# Editing a minibinder against a DUF3126 family protein

The target was a DUF3126 family protein from Parvularcula.

Target sequence: MSPTELDKLSRFLKARFRSETVTLKAVPGQGAAGVYDESEFLGLLTRDEDEGEISFDFVMRLPAEQDKISAWEISRLQQILAEVFRTEELRVEHRPNKDDSAEVYIGEEFIGVLFLDTEEDETIVSFNMGILDIDLDDAEGSA

Starting minibinder: QKERSRRQRRLALAEKFADSPELQKLLYQLLVEYFKSVNAKASDADDDEVEEAEEAYRKALEKLQEFRKERQ

The predicted pose of the binder on its target:
């Protein structure tokens, strides 16, 4: 990631998390960075380029309490994410005909997806939030 | 149209990365080992500890590079 990209991403994520103490630490030459708030690791940021279009994915890992994303798990994840994003407008909604994923919104804005992921003997929930080039441009224009 | 395009692009991106669990695992491990190596150097850890951390980072990087070569 370039210094310009990191600066834009930092501004976007500070706004999204409502936290001025968010920082990014890039892995040299790999299109990847860690996202931290003070000393707490929040998640992994990955650069994607597809047919000349640049975008980013933020992935946060959360503990899974069940083997599926049930109504109870949705309520629990919604409480966790509302605290992480510091907003009461955060909503987690079930995807039709899927018990291993859910959609995440802030108000009416779709921001990402929760996926159930099983690694060896452990199940986790991954939150994946796509960040588009145009999302970074809008954040740059904030006053 | 603009808002619909953003939702579709965000969803596609999230699903793309979720469908790449090996890539996510490799990148996560790379970040972990990089951070350990930076901390070891910054904390004046002994030379063996720093060398161990740097080797772990190099190994994680090698695994990621092999994964990317197979995808190209």

All structures and effects described here were computed by structure prediction, and real binding may differ.

## Helix 1 and the target's Pro28 loop

The first candidate combined L13Q in helix 1 with L64Y in helix 3, and predicted binding was weaker. Leu13 had rested against target Asp48, Ser55, Phe56 and Gly130, whereas glutamine hydrogen-bonded to target Asp48, Ser55 and Asp57. Position 64 only grazed target Gln30 with either side chain. The new bonds may not have repaid the cost of burying polar groups, though neither edit was tested alone.

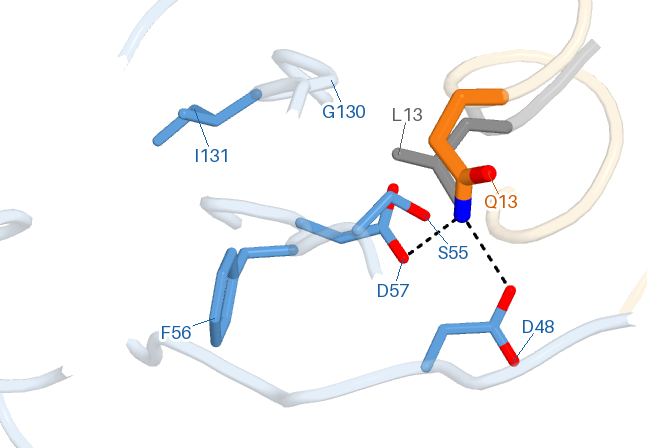
L13Q near target Asp48, Ser55, Phe56 and Asp57, with the old side chain gray, the new one orange and target residues blue. Each close-up shows one of several predicted models, with close polar atoms joined by dashes; some don't hold up in repeat predictions, and the text doesn't count them.

With A18Q, Y34F and R68I, the modelled interaction became much weaker. Gln18 touched target Phe115 as alanine had. In helix 2, Phe34 kept the tyrosine's contact with target Pro28 but lost Val27. Isoleucine, which has no polar side-chain atoms, gave up Arg68's hydrogen bonds to target Gln30. Either loss could have loosened the hold on this loop.

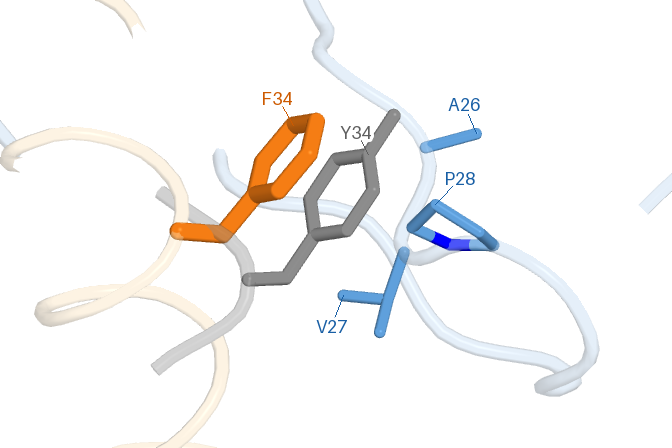
Y34F beside target Ala26, Val27 and Pro28.

R10K, in helix 1, left predicted binding about the same. Lysine preserved the salt bridges to target Glu109 and Asp135 and still lay against Phe110 and Leu132. It lost arginine's hydrogen bond to the Phe110 backbone, but also its close approach to the like-charged target Arg16. The starting design remained the parent, the best design so far and the base for further edits.

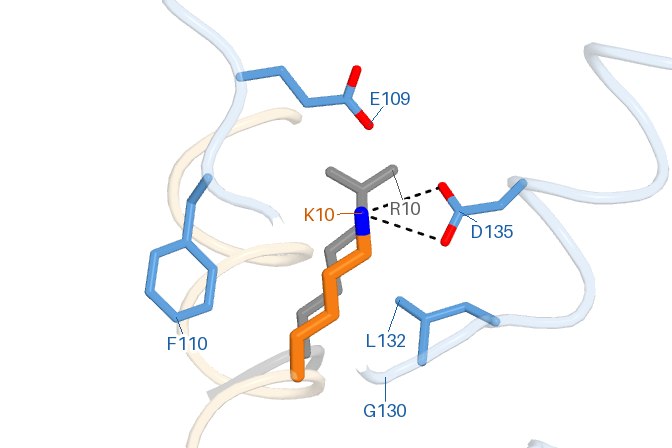
R10K among target Glu109, Phe110, Leu132 and Asp135.

## Helix 2 and the charged residues of helix 1

The candidate carrying F35L was predicted to bind more tightly. Phenylalanine at this helix 2 position had hardly reached target Lys25 and Tyr36, while leucine settled against both. The smaller, branched side chain probably fitted better beside the lysine's hydrocarbon stem and the tyrosine ring, even though binder Leu31 lost touch with target Phe41. This candidate became the parent.

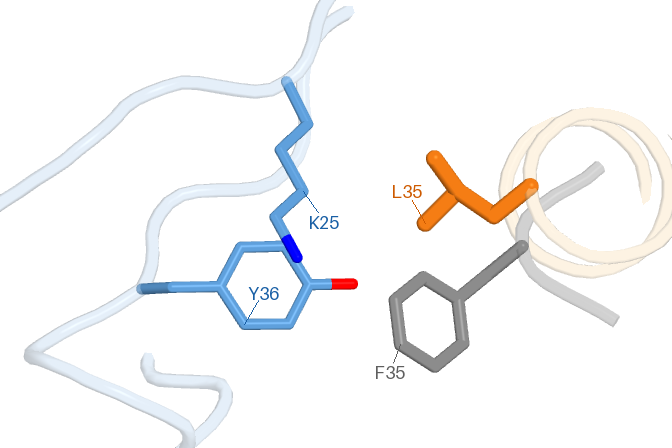
F35L next to target Lys25 and Tyr36.

R6F, R7F and L13N together were expected to reduce affinity sharply. The phenylalanines kept the arginines' nonpolar contacts, with target Leu132 and Ile134 at position 6 and Phe110 at position 7. However, the salt bridges from Arg6 to target Asp135 and Asp138, and from Arg7 to target Glu103, disappeared. Asn13 traded leucine's packing for a hydrogen bond to the target's Phe56 backbone. Removing positive charge from this acidic surface was a plausible cause, but position 13 may have contributed.

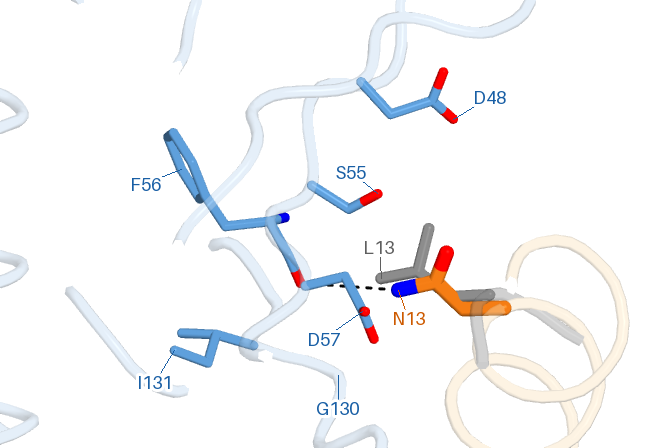
L13N near target Asp48, Ser55, Phe56 and Gly130.

Predicted binding was weaker with R6E, L27A and R68H. Glu6 still touched target Ile134, but put a negative charge where arginine had paired with target Asp135 and Asp138. Ala27 was too short to keep leucine's packing against target Ala32 and Leu44, and His68 dropped the hydrogen bonds to target Gln30. Each helix lost something, so no single edit could be blamed.

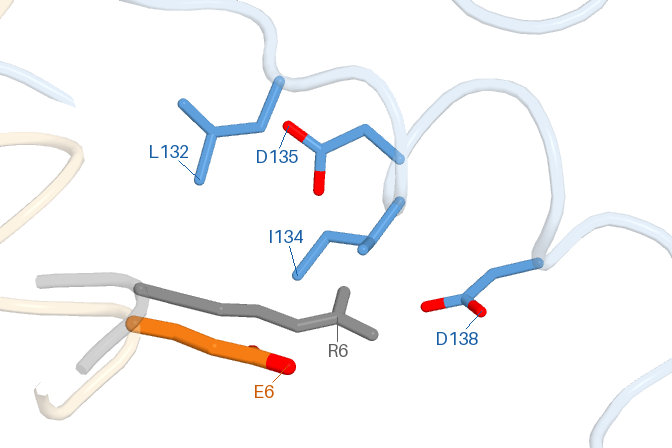
R6E beside target Leu132, Ile134, Asp135 and Asp138.

A candidate pairing E15D with L31M was predicted to bind far more weakly. Asp15, in helix 1, kept the salt bridge to target Arg95 but no longer reached Phe115. Met31 retained leucine's contacts with target Val27 and Gly34 and added Ala33, Phe41 and Leu44. Elsewhere, binder Ala14 and Phe17 lost target Asn128 and Thr46, respectively. Helix 1 may have sat less well, although the contacts did not clearly explain so large a decline.

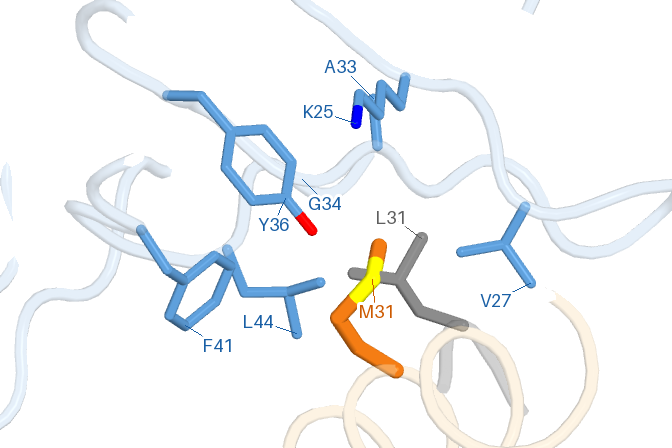
L31M among target Val27, Ala33, Gly34, Phe41 and Leu44.

## Around target Leu44, Thr46 and Phe110

F17Y with R68Y made little difference to the modelled interaction. Tyr17, in helix 1, kept phenylalanine's contacts with target Thr46, Asp48 and Asp57, and its hydroxyl hydrogen-bonded to Asp48. Tyr68 only brushed target Gln30, to which arginine had been hydrogen-bonded. The gain and loss may have cancelled, or both may have been minor. The parent was kept.

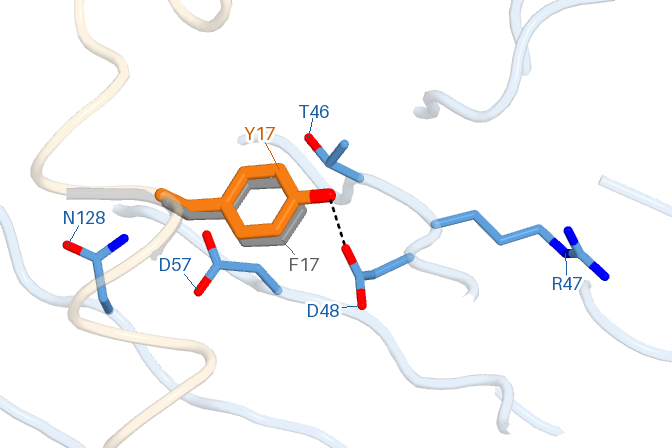
F17Y near target Thr46, Asp48 and Asp57.

L27Q alone was expected to reduce affinity. Leucine had nestled against target Ala32 and Leu44, whereas glutamine made only glancing contact with Gly31, Leu44 and Thr46. Binder Leu31 picked up contacts nearby, but these did not make up the difference. The patch appeared to favor a nonpolar side chain over an amide.

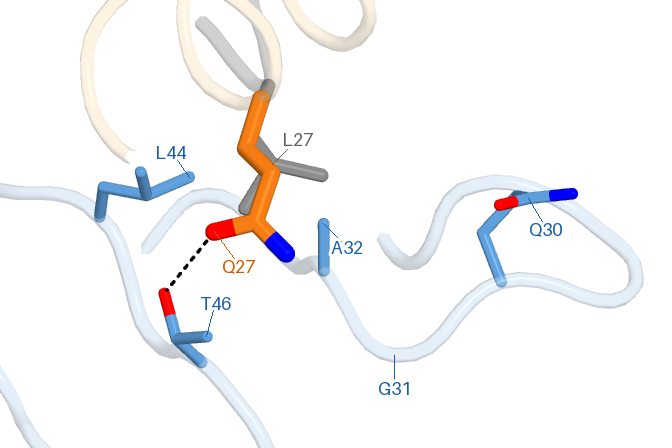
L27Q beside target Gly31, Ala32, Leu44 and Thr46.

When R10K was tried on the Leu35 parent, predicted binding was essentially unchanged. Lysine lay against target Phe110, Gly130 and Leu132 and paired with Asp135, without arginine's salt bridge to Glu109 or its backbone hydrogen bond. Those interactions therefore seemed dispensable, and the edit was not kept.

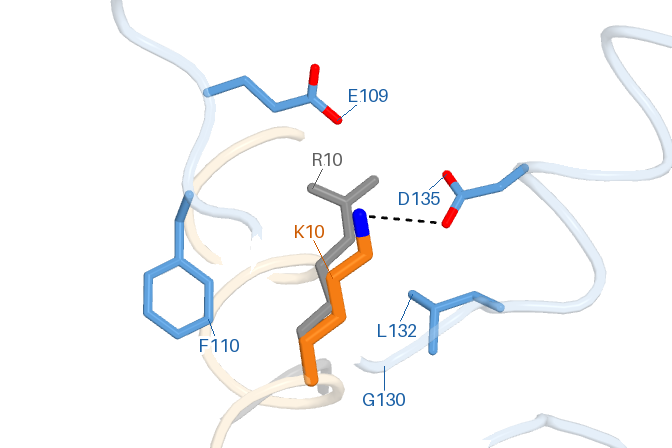
R10K near target Glu109, Phe110, Gly130, Leu132 and Asp135.

The modelled interaction got weaker with L27I, L30V and L64F. Ile27 still met target Ala32 and Leu44, and Phe64 still met target Gln30. The shorter Val30 kept target Val27 but lost Gln30, and binder Arg68 lost its hydrogen bond to the Gln30 backbone. These small changes explained little. Isoleucine and valine also favor helices less than leucine does, which might have mattered in helix 2.

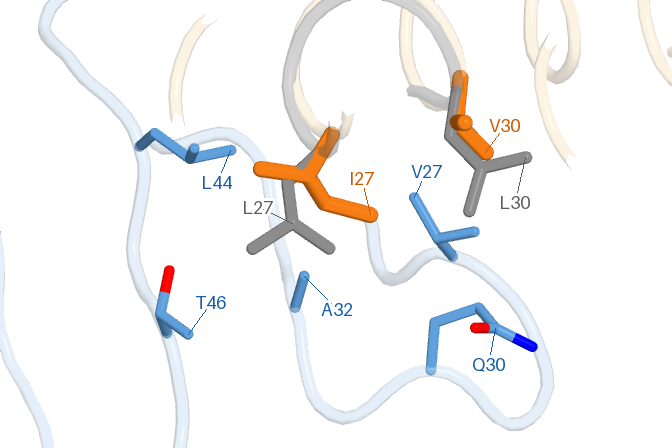
L27I and L30V near target Val27, Gln30, Ala32 and Leu44.

R10M and Q24K yielded a candidate predicted to bind about as tightly as the parent, which stayed in place. Methionine gave up arginine's polar interactions but spread across target Phe110, Ile111, Gly130 and Leu132. In helix 2, Gln24 had scarcely touched the target, while Lys24 formed salt bridges with target Asp117 and Glu119. Either packing was enough at position 10, or the new charge pairs offset a loss there.

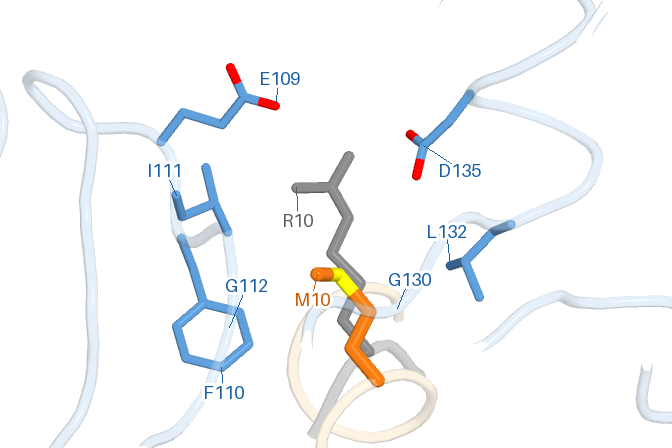
R10M among target Phe110, Ile111, Gly130 and Leu132.

E3D, A14V and L61A had no appreciable effect on predicted binding and were not carried forward. Val14 extended alanine's contact with target Asn128 to Val113 and Met129. Asp3 lost a faint contact with target Glu109, and Ala61, in helix 3, no longer reached target Gln30. There seemed to be room for valine at position 14, but the combination brought no net benefit.

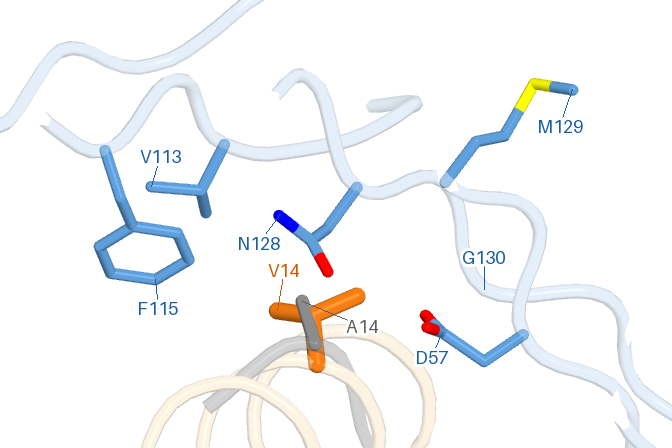
A14V beside target Val113, Asn128 and Met129.

## The binder's C-terminal end and the target's strands

Combining L23Y, L31M and Q72R made predicted binding stronger, and the binder shifted on the target. Neither Leu23 nor Gln72 had made steady contact. Now Tyr23 hydrogen-bonded to target Asp57, while the terminal Arg72 formed salt bridges with target Asp48 and Asp50 and a hydrogen bond to the Glu49 backbone. Position 31 moved from target Val27 and Gly34 to Phe41, Leu44 and Arg61.

Arginine suited this acidic stretch, and flexible methionine plausibly suited the nonpolar patch. Still, L31M had earlier been part of a much weaker prediction, and no edit could be credited alone. All three entered the new parent.

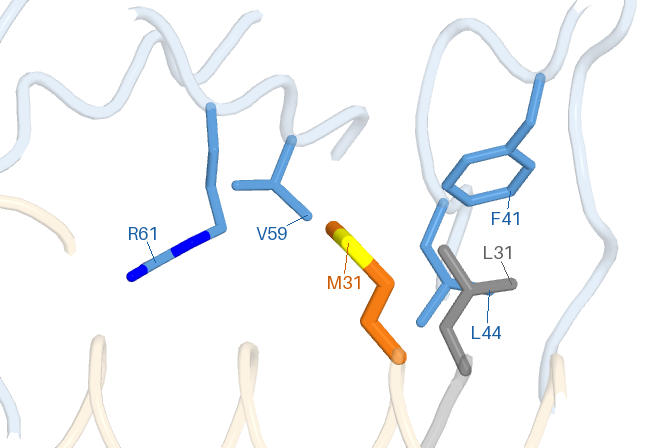
L31M near target Phe41, Leu44, Val59 and Arg61, with the old binder laid onto the new pose.

On this parent, R68Y alone gave much weaker predicted binding. In the shifted pose, Arg68 had hydrogen-bonded to target Thr46 and the Arg47 backbone and leaned against Asp48. The tyrosine variant could not be placed reliably on the target, so its contacts were unknown. Arginine may have helped hold the new pose in this sequence.

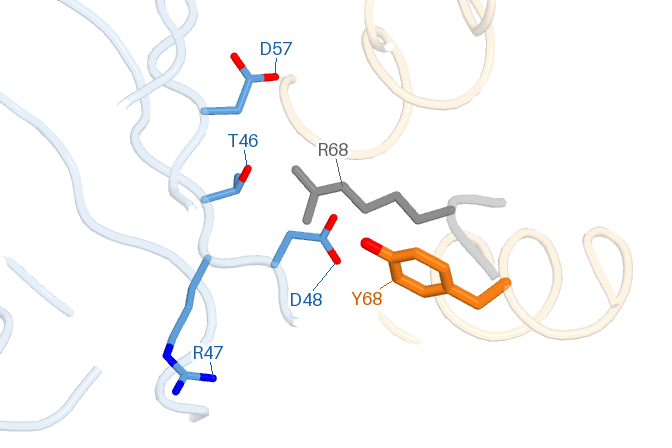
R68Y near target Thr46, Arg47 and Asp48, with the variant laid onto the earlier design's pose.

The candidate with Y28S, E54R and R72T was predicted to bind more weakly. Tyr28, in helix 2, had lain against target Arg61, which serine scarcely reached. Thr72 still touched target Asp50 but lost the salt bridges and the backbone hydrogen bond. Position 54 had no steady contact either way, so the shortened side chains at 28 and 72 were the likelier causes.

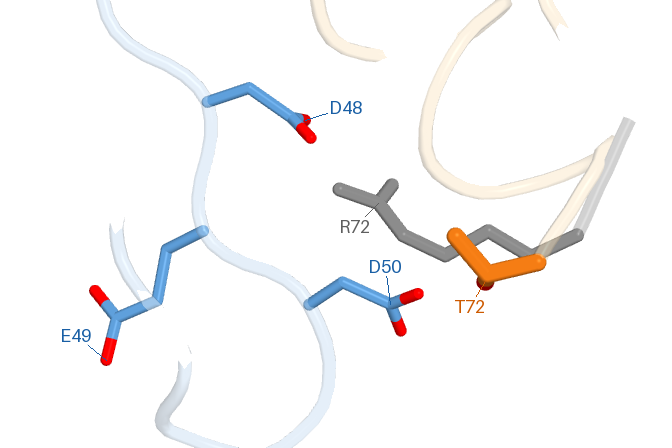
R72T beside target Asp48, Glu49 and Asp50.

R10L, Q24L and R68N were expected to reduce affinity greatly, and the pose moved again. Leu10 kept nonpolar contact with target Phe110 and Leu132 but lost arginine's salt bridges. Leu24 touched target Val59, giving up glutamine's contact with Phe115 and its hydrogen bonds to Ser126 and Asn128. Asn68 had no steady partner. Since uncharged methionine had been tolerated at position 10 alongside Q24K, the losses at 24 and 68 may have mattered more.

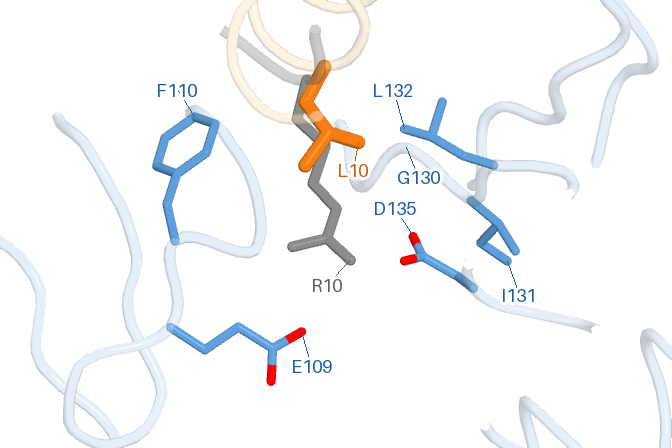
R10L among target Glu109, Phe110, Leu132 and Asp135.

With Q24R and R68Y together, the modelled interaction got stronger. Arg24 stayed against target Phe115 and exchanged glutamine's hydrogen bonds for a salt bridge to target Asp117. Tyr68 kept the hydrogen bond to target Thr46 and the contact with Asp48, losing the bond to the Arg47 backbone. Because R68Y alone had fared so poorly on the same parent, Q24R accounted for the difference, perhaps by anchoring helix 2 so that tyrosine could settle. Whether tyrosine added anything remained unknown. Both edits were carried forward.

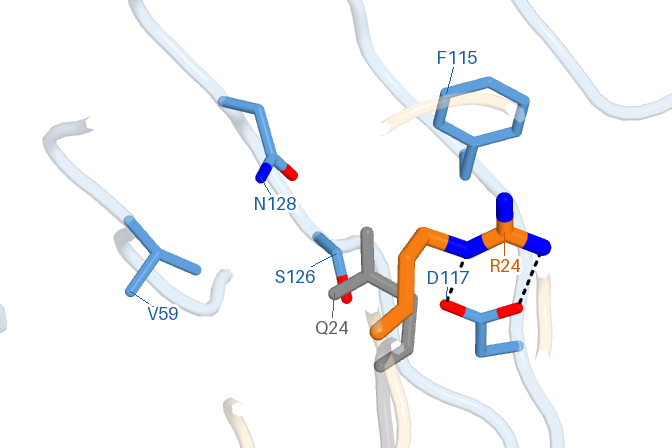
Q24R near target Phe115, Asp117, Ser126 and Asn128.

R10K on the updated parent left predicted binding much as it was. Lysine reproduced the salt bridges to target Glu109 and Asp135 and the contacts with Phe110 and Leu132, and it too sat near target Arg16. The lost hydrogen bond to the Phe110 backbone apparently mattered little. Arg10 was retained.

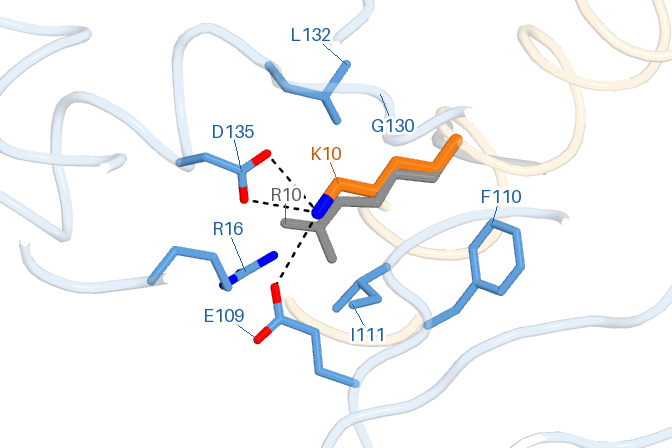
R10K among target Arg16, Glu109, Phe110, Leu132 and Asp135.

## What the target wants from a binder

The best design carried L23Y, Q24R, L31M, F35L, R68Y and Q72R. It was predicted to bind far more tightly than the starting design, with a confidently modelled interface.

Final minibinder: QKERSRRQRRLALAEKFADSPEYRKLLYQLMVEYLKSVNAKASDADDDEVEEAEEAYRKALEKLQEFYKERR

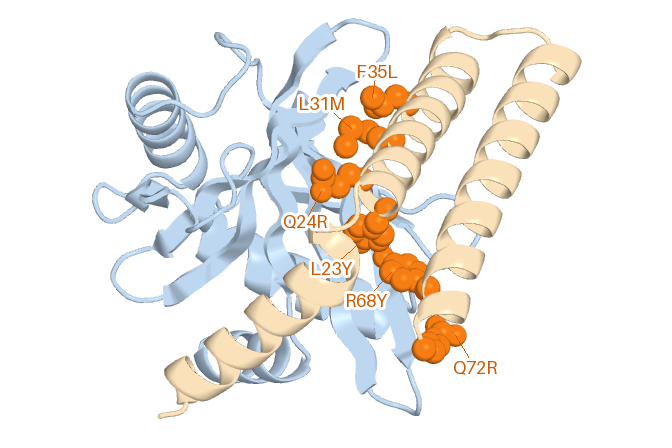
The final complex, with the target pale blue, the binder pale orange and side chains that differ from the start shown as orange spheres.

The predictions favored long, positively charged side chains facing the target's acidic patches. Binder Arg6 paired with target Asp135 and Asp138, Arg9 with Glu53 and Asp133, Arg24 with Asp117, and Arg72 with Asp48. Position 10 accepted arginine or lysine, and methionine in one combination, which suggested that a long chain over target Phe110 and Leu132 was the common requirement.

Along helix 2, the predictions favored nonpolar side chains that fitted the target's strands. Binder Leu27, Leu30, Met31 and Leu35 covered target Phe41, Leu44, Thr46 and Val59, with leucine preferred over phenylalanine at 35. Tyrosines combined a ring with a hydrogen-bonding group: binder Tyr23 bonded to target Asp57, Tyr34 to Tyr36 and Tyr68 to Thr46, while Tyr28 lay against Arg61. In the shifted pose, Tyr68 was favored only together with Arg24.

The predictions argued directly against glutamine at binder position 27. Less certainly, because the edits came in groups, they argued against removing the positive charge at 6, placing an amide at 13, or shortening the side chains at 28, 68 and 72. Added contacts did not guarantee stronger predicted binding, and the same edit could fare differently depending on the pose and the edits beside it.